Mutating an antibody against a peptidase S24/S26 domain protein

The target is a peptidase S24/S26A/S26B/S26C domain-containing protein, possibly a single domain of it. Its site is mostly loops, with a short helix and a little strand.

Target sequence: MDSRILKVKIKGDSMWPTFNDGDVITCEHYDGQSVSVGDLVVFAHPFKSDVTCVKRVKSLTEKGYFVEGDNPDPLASEDSHNFGPVSKDAISAFKKE

Starting antibody Fv: VH: EVQLVESGGGLVQPGGSLRLSCAASGFTLNKYQIHWVRQAPGKGLEWVAKIFVINGATYYADSVKGRFTISADTSKNTAYLQMNSLRAEDTAVYYCSRHRGKEEGKLPDYWGQGTLVTVSS VL: DIQMTQSPSSLSASVGDRVTITCRASQDINNYLAWYQQKPGKAPKLLIYSASSLQSGVPSRFSGSRSGTDFTLTISSLQPEDFATYYCQQYNSPNPWTFGQGTKVEIK

Here is the predicted structure of the unmutated complex.
């Protein structure tokens, strides 16, 4: 088993309908790998240090990854529209899609 | 009560500089975006710059890139727009606005009343 | 940059009329669209956010809708206090905010 494999439990509806509350997804430990538009990233919430987020990369910027939840309701969660690009230093895990 | 108060506008010659301030009260800046938007006399609204206060990420309109610098000082709860190499086309009322981004539930966006910048010989 | 094409540039209507103003985005902006009302000498006032959500304190005669990249502000029964200029605005980060050129609504 690759020790870089992580299980991530989804809480809330920000990734609906892709993931439901309680779903467990398999991610890789992030250590500077190439992350593309469409991939998922796991990172600490910039405003809430005890909250870990899963979001989809929508664009690449010089300051990091611009991320959104999959839920079509734009008010379902906070993402890069609230806190800007997520720096690579803040990412703990990712999932290629 | 949430308020944004712009100041620092005035008359300046082309090539000159001004620093605008956006003083916030009733909330703390750190979880917000601060934007500057301008409106030339008799014209529409033009976005100028923004800052994500939490991480310092800044973005600028092409028309001001390299000449204007947006910043924030959370200890003074104030955002700034440093305007250098001013041109006649920069003449406008300058508004600051806060924006939370998207959010579950309603958050009112707030705009200041504006400060006039006139760039004229 | 994302262009917002707003139409019409002006209109005249009577009290009680249904007024429709449209904006088209040059690319997909999801629901990240706002509508503002601006009266002479005043800052813009937010009416609609997220394409269709009514801001607190805004009368229910205002509504917003989306079809793809086409967005509509509707005033169901125009009132005398609705004389103003209206702007659409996209805020689809990381793209710079851009505004429509405005629609001046005149009451006869």
């Amino acid at each position: 088993m690759d020790s870089r494999i992580l299980k991530v439990k989804i809480k809330g509806d920000s990734m609906w309908p892709t993931f439901n509350d309680g779903d467990v997804i398999t991610c890789e430990h992030y250590d500077g790998q190439s992350v593309s538009v469409g991939d998922l990233v796991v990172f600490a919430h910039p405003f809430k240090s005890d909250v870990t987020c899963v979001k989809r990369v929508k664009s690449l910027t010089e300051k990091g990854y611009f991320v959104e939840g999959d839920n079509p309701d734009p008010l379902a969660s906070e993402d890069s529209h609230n806190f800007g690009p997520v720096s690579k230093d803040a990412i703990s895990a990712f999932k290629k899609e | 009560e949430v308020q944004l108060v712009e100041s620092g506008g005035g008359l300046v010659q082309p090539g000159g500089s001004l620093r605008l301030s956006c003083a916030a009260s009733g909330f703390t800046l750190n979880k917000y975006q601060i934007h500057w938007v301008r409106q030339a006399p008799g014209k529409g609204l033009e976005w100028v710059a923004k800052i994500f206060v939490i991480n310092g990420a800044t973005y600028y309109a092409d028309s001001v890139k390299g000449r204007f610098t947006i910043s924030a000082d959370t200890s003074k709860n104030t955002a700034y727009l440093q305007m250098n190499s001013l041109r006649a086309e920069d003449t406008a009322v300058y508004y600051c606005s806060r924006h939370r981004g998207k959010e579950e539930g309603k958050l009112p966006d707030y705009w200041g009343q504006g400060t006039l910048v006139t760039v004229s010989s | 940059d994302i262009q917002m094409t707003q139409s019409p540039s002006s209109l005249s209507a009577s009290v009680g009329d249904r007024v429709t103003i449209t904006c088209r985005a040059s690319q997909d902006i999801n629901n990240y669209l706002a509508w503002y009302q601006q009266k002479p000498g005043k800052a813009p006032k937010l009416l609609i956010y997220s394409a269709s959500s009514l801001q607190s304190g805004v009368p229910s005669r205002f509504s917003g809708s989306r079809s793809g990249t086409d967005f509509t502000l509707t005033i169901s029964s125009l009132q005398p206090e609705d004389f103003a200029t209206y702007y659409c605005q996209q805020y689809n980060s990381p793209n710079p905010w851009t505004f429509g050129q405005g629609t001046k609504v005149e009451i006869k």

The helix spans S80 to F83, following a loop that carries nonpolar P74 and L75 and acidic E78 and D79. F47, F66 and P85 offer further nonpolar surface. Antibody residues are prefixed H: (heavy) or L: (light) and numbered sequentially along each chain; target residues have no prefix. Every structure and binding outcome here comes from computation, not experiment. Each trial mutates the best design so far, called the parent.

Trial 1. H:N55 hydrogen-bonds to the F83 backbone, H:Y59 rests on P85, and L:P94 lies against F66. What do H:N55->V, H:Y59->L and L:P94->Q do?

Result: Predicted affinity is much lower, and no reliable pose emerges. Valine cannot make the side-chain hydrogen bond, and losing two rings may loosen the packing.

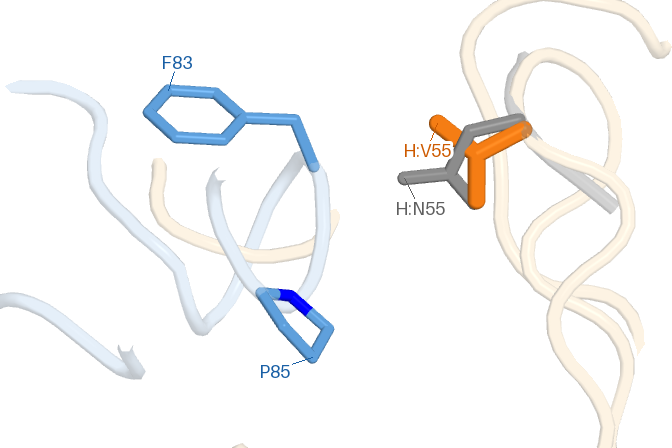
H:N55->V overlaid on the parent's pose, with the old side chain gray, the new one orange, and target residues F83 and P85 blue. Dashes in these pictures mark polar contacts in a single prediction; only those that persist from model to model count as bonds in the text.

Trial 2. H:K102 forms a salt bridge with D79, contacts P74 and H81, and bonds to N82 through its backbone. H:N30 grazes F47, and L:P94 meets F66. How do H:N30->F, H:K102->L and L:P94->L fare?

Result: The variant has lower predicted affinity and cannot be placed with confidence. Leucine forfeits the salt bridge, but losing the loop-stiffening proline could matter as much.

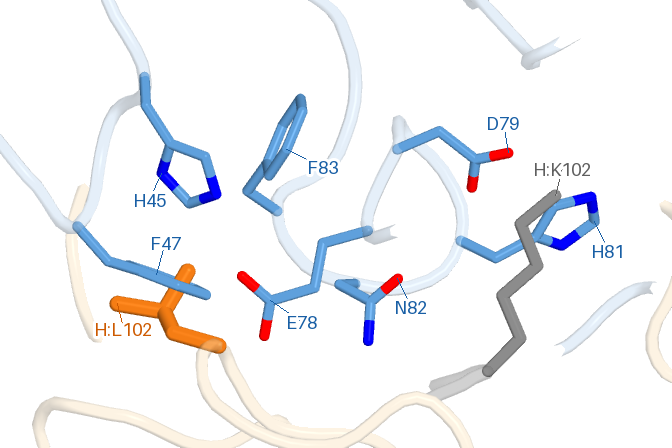
H:K102->L overlaid on the parent's pose, near F47, D79, H81 and N82.

Trial 3. H:G101 lightly touches H81 and N82, while H:G105 and the framework residue L:Y49 brush L75. What follows from H:G101->A, H:G105->Q and L:Y49->H?

Result: Predicted affinity is far lower, with no dependable pose. One of the glycines may allow a CDR-H3 shape that its replacement disfavors.

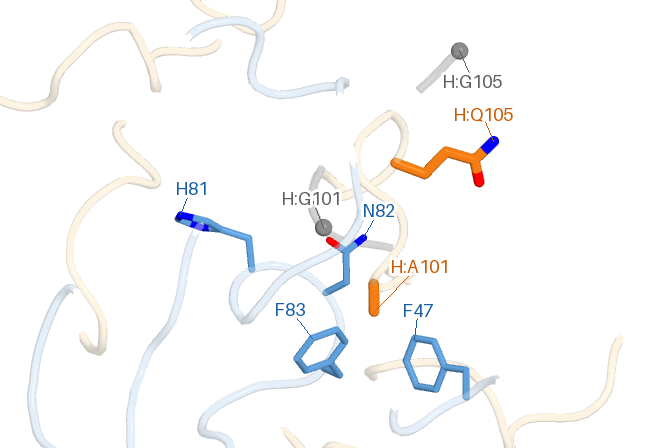
H:G101->A and H:G105->Q overlaid on the parent's pose, near F47, H81, N82 and F83.

Trial 4. H:R100 lies against F47, pairs with the charge of E78 and bonds to N82 through its backbone; H:A57 just reaches K63. What about H:A57->L with H:R100->Y?

Result: The pair gives much lower predicted affinity and an uncertain pose. Tyrosine cannot keep the salt bridge, and leucine may crowd CDR-H2.

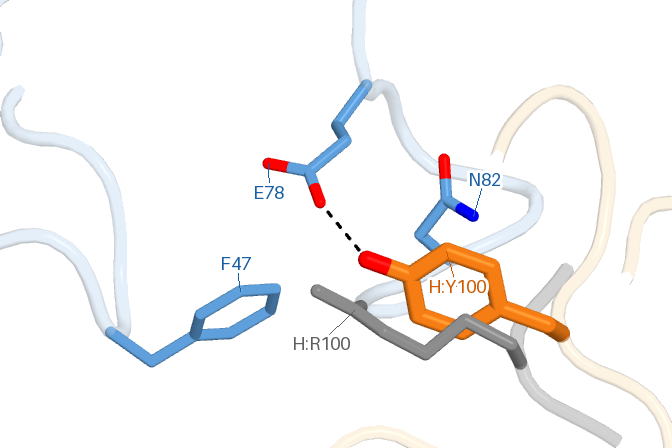
H:R100->Y with F47, E78 and N82.

Trial 5. H:K102 contacts P74, D79, H81 and N82, while L:N92 skims E68 and H81. What happens with H:K102->F and L:N92->Y?

Result: Predicted affinity is higher, and both mutations enter the parent. H:F102 settles against F47, N82 and F83, whereas L:Y92 still makes only glancing contact. H:R100 trades its bonds with E78 and N82 for one to the P74 backbone, and new hydrogen bonds join H:N55 to K63 and L:N31 to P72. The phenyl ring plausibly suits the target's aromatic patch, though neither mutation is tested alone.

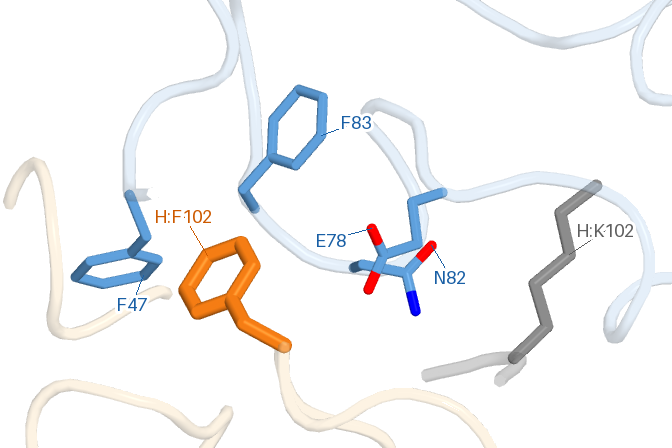
H:K102->F near F47, E78, N82 and F83, with the old binder overlaid on the new pose.

Trial 6. H:F52 covers N82, F83 and G84. H:Y59 now only brushes T61, F66 and P85, and H:G101 grazes N82. How do H:F52->W, H:Y59->R and H:G101->D compare?

Result: Predicted affinity is much lower, and the pose is unresolved. Tryptophan may be too large against the helix, or aspartate unwelcome near an acidic loop.

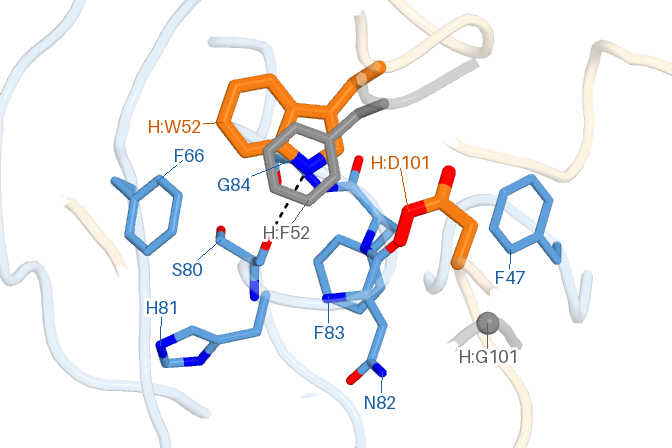
H:F52->W and H:G101->D with F47, F66 and S80 through G84.

Trial 7. H:F102 sits against F47, N82 and F83, and L:Y32 against P74 and H81. What comes of H:F102->L and L:Y32->R?

Result: This variant is far lower in predicted affinity and lacks a trustworthy pose. Removing two aromatic rings probably costs packing on both chains.

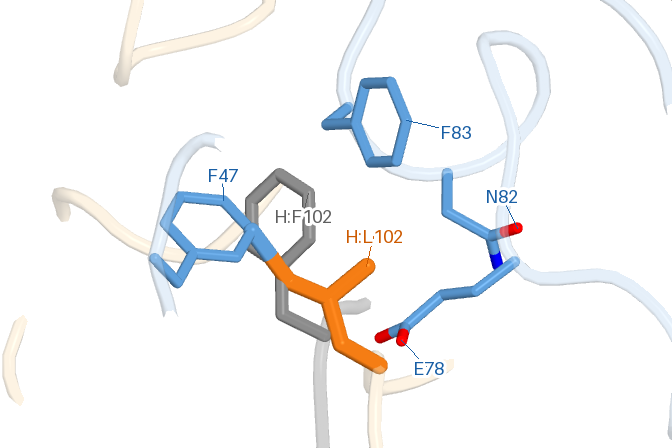
H:F102->L with F47, E78, N82 and F83.

Trial 8. L:S50 contacts P74 and L75, while L:Y92 skims E68 and H81. What is the effect of L:S50->M and L:Y92->S?

Result: Predicted affinity is much lower, with no reliable placement. Methionine may not fit where serine does, or the tyrosine may matter more than its sparse contacts suggest.

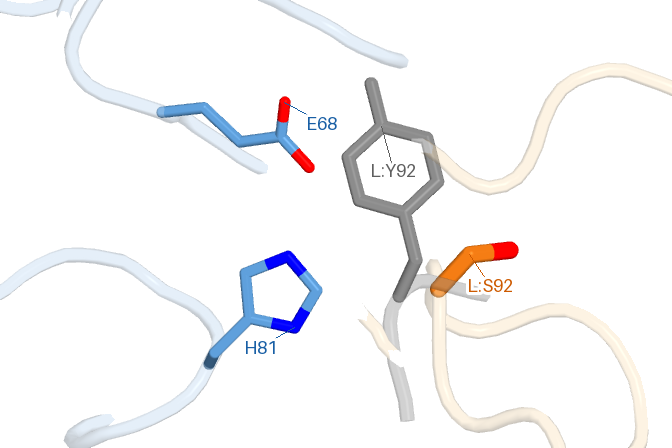
L:Y92->S with E68 and H81.

Trial 9. H:G56 grazes K63, L:S50 meets P74 and L75, and L:Y92 brushes E68 and H81. Where do H:G56->S, L:S50->L and L:Y92->F lead?

Result: They lead to much lower predicted affinity and an unsettled pose. Crowding at L:50 is again possible, as is a need for the glycine's flexibility or the tyrosine's hydroxyl.

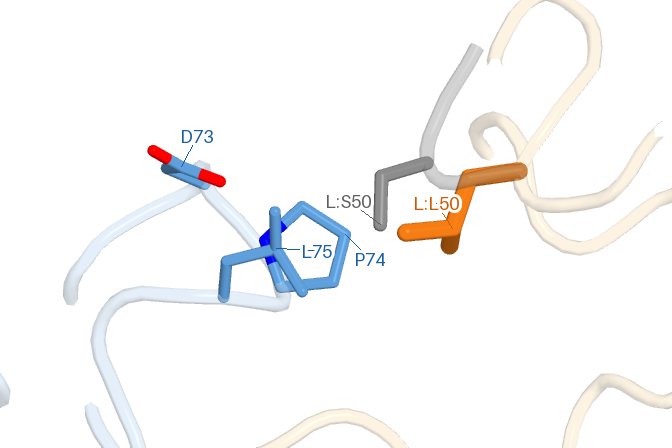
L:S50->L with D73, P74 and L75.

Trial 10. H:I54 leans on F47 and F83, while H:E104 and H:G105 make no lasting target contact. What do H:I54->L, H:E104->R and H:G105->F do?

Result: Predicted affinity is much higher, and all three mutations are carried forward. H:R104 lies along L75, A76, S77 and E78 and hydrogen-bonds to the L75 backbone. The H:F105 backbone bonds to N82, the H:E103 backbone to E78 and N82, and H:Q33 to the N82 backbone. H:L54 keeps only F47, H:F102 leaves N82, and the bonds from H:N55 to F83 and H:R100 to P74 disappear.

Swapping a negative charge for a positive one likely suits the acidic loop, and phenylalanine may shape CDR-H3 for backbone bonding. The credit cannot be divided among the three.

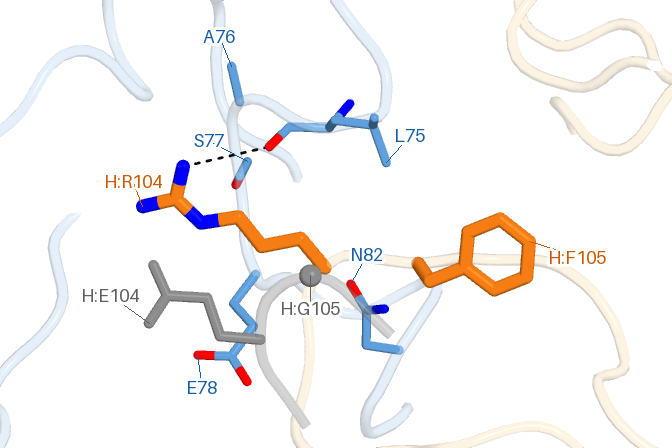
H:E104->R and H:G105->F near L75 through E78 and N82, with the old binder overlaid on the new pose.

Trial 11. H:R104 runs along L75 through E78, and the H:F105 backbone bonds to N82. What happens with H:R104->G and H:F105->G?

Result: Predicted affinity is far lower. H:G104 only skims the target, and the H:G105 backbone bonds to P74 instead. L:S50 gains contact with L75, but neighboring H:K106 loses its packing against P74 and its bonds to the P74 and S77 backbones. Since H:L54 remains, at least one of the two removed side chains matters, perhaps partly by organizing the loop.

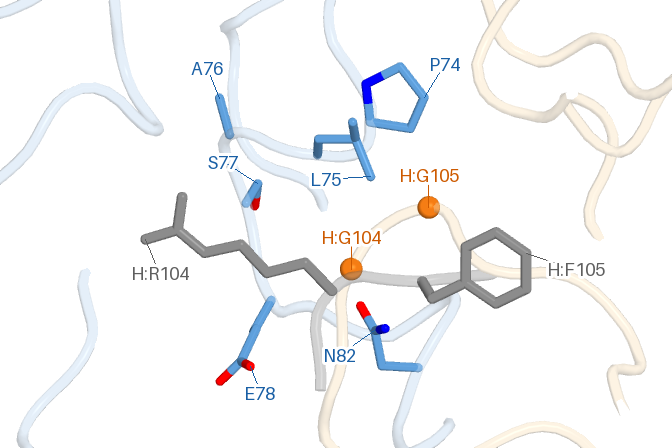
H:R104->G and H:F105->G with P74 through E78 and N82.

Trial 12. H:R104 bonds to L75, H:F105 bonds to N82, and L:S50 touches P74. How do H:R104->Y, H:F105->Y and L:S50->Y fare?

Result: The three tyrosines give much lower predicted affinity and no dependable pose. Lost charge at H:104 and added bulk at L:50 are both plausible causes.

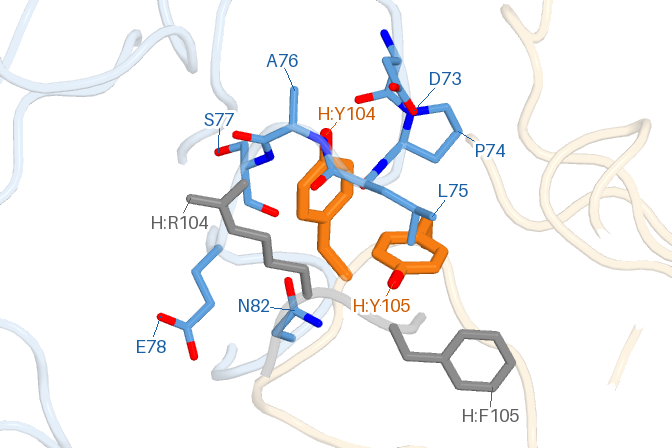
H:R104->Y and H:F105->Y overlaid on the parent's pose, near D73 through E78 and N82.

Trial 13. H:F102 now only brushes F47 and E78, H:R104 follows L75 through E78, and H:F105 bonds to N82. What about H:F102->L, H:R104->E and H:F105->G?

Result: Predicted affinity is much lower. H:L102 nestles against F47 and F83, and L:N31 bonds to P72, but H:E104 and H:G105 have no stable contact. The H:E103 backbone bonds and the bond from H:Q33 to N82 also vanish. Repulsion from the acidic loop and glycine's flexibility may together release this stretch of CDR-H3.

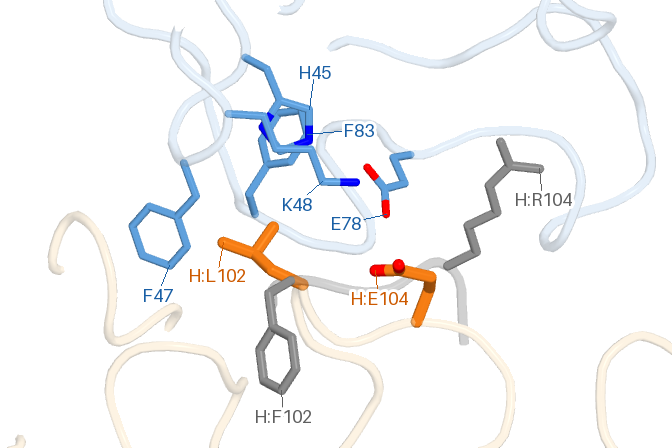
H:R104->E and H:F102->L near F47, E78 and F83, with the old binder overlaid on the new pose.

Trial 14. H:L54 rests on F47, H:N55 now bonds to the P85 backbone, and H:F105 bonds to N82. What follows from H:L54->V, H:N55->L and H:F105->M?

Result: The pose becomes uncertain and predicted affinity is far lower. As in trial 1, a nonpolar side chain at H:55 cannot supply asparagine's hydrogen bond, which may contribute.

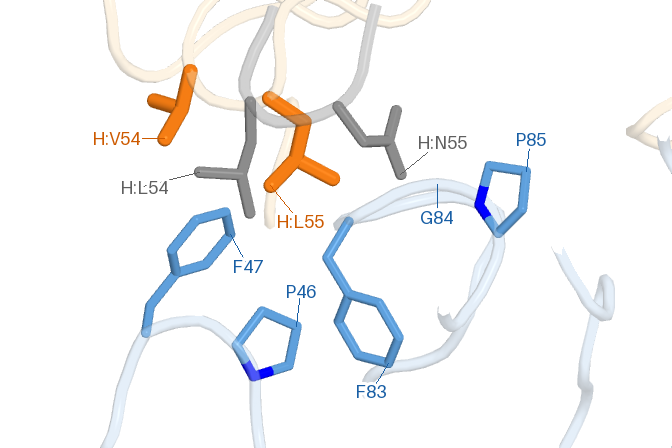
H:N55->L and H:L54->V with P46, F47, F83, G84 and P85.

Trial 15. H:F52 covers N82 through G84, H:F105 bonds to N82, and L:S50 meets P74. What comes of H:F52->E, H:F105->I and L:S50->N?

Result: Predicted affinity is much lower, without a reliable pose. Burying a charge in place of the H:F52 ring is probably costly, though the other mutations may share the blame.

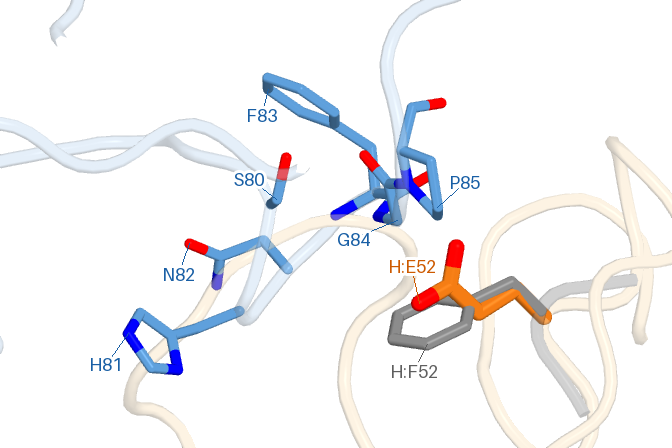
H:F52->E overlaid on the parent's pose, near S80 through P85.

The best design comes from trial 10 and carries H:I54->L, H:K102->F, H:E104->R, H:G105->F and L:N92->Y. Its predicted affinity is much higher than the starting antibody's, and its interface is modelled with moderate confidence.

Final design: VH: EVQLVESGGGLVQPGGSLRLSCAASGFTLNKYQIHWVRQAPGKGLEWVAKIFVLNGATYYADSVKGRFTISADTSKNTAYLQMNSLRAEDTAVYYCSRHRGFERFKLPDYWGQGTLVTVSS VL: DIQMTQSPSSLSASVGDRVTITCRASQDINNYLAWYQQKPGKAPKLLIYSASSLQSGVPSRFSGSRSGTDFTLTISSLQPEDFATYYCQQYYSPNPWTFGQGTKVEIK

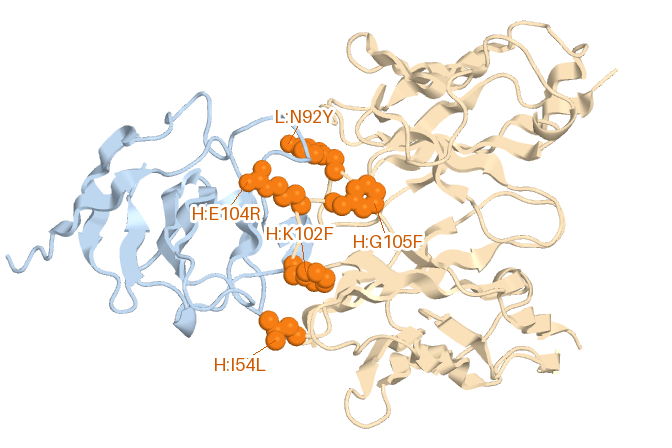
The final complex, with the target pale blue, the binder pale orange and side chains that differ from the start as orange spheres.

What does this target want from a binder? The predictions favor a CDR-H3 that follows the P74 to E78 loop and hydrogen-bonds to N82. Arginine at H:104 and phenylalanine at H:105 are favored together, supported by the H:E103 backbone and H:K106, although the contacts do not explain the phenyl ring's role. H:F102 and L:Y92 are also favored as a pair, despite little direct contact in the end.

Around that core, the predictions favor aromatic H:F52 against N82 through G84, nonpolar H:L54 on F47, and aromatic L:Y32 on P74 and H81. The amides of H:Q33 and H:N55 bond to target backbone, small L:S50 sits beside P74, and L:P94 meets F66.

They disfavor combinations that put glutamate, glycine or tyrosine at H:104, replace H:F52 or H:F105, make H:55 nonpolar, or enlarge H:G101 or L:S50. Every trial changes several residues, so each single-position preference remains an inference.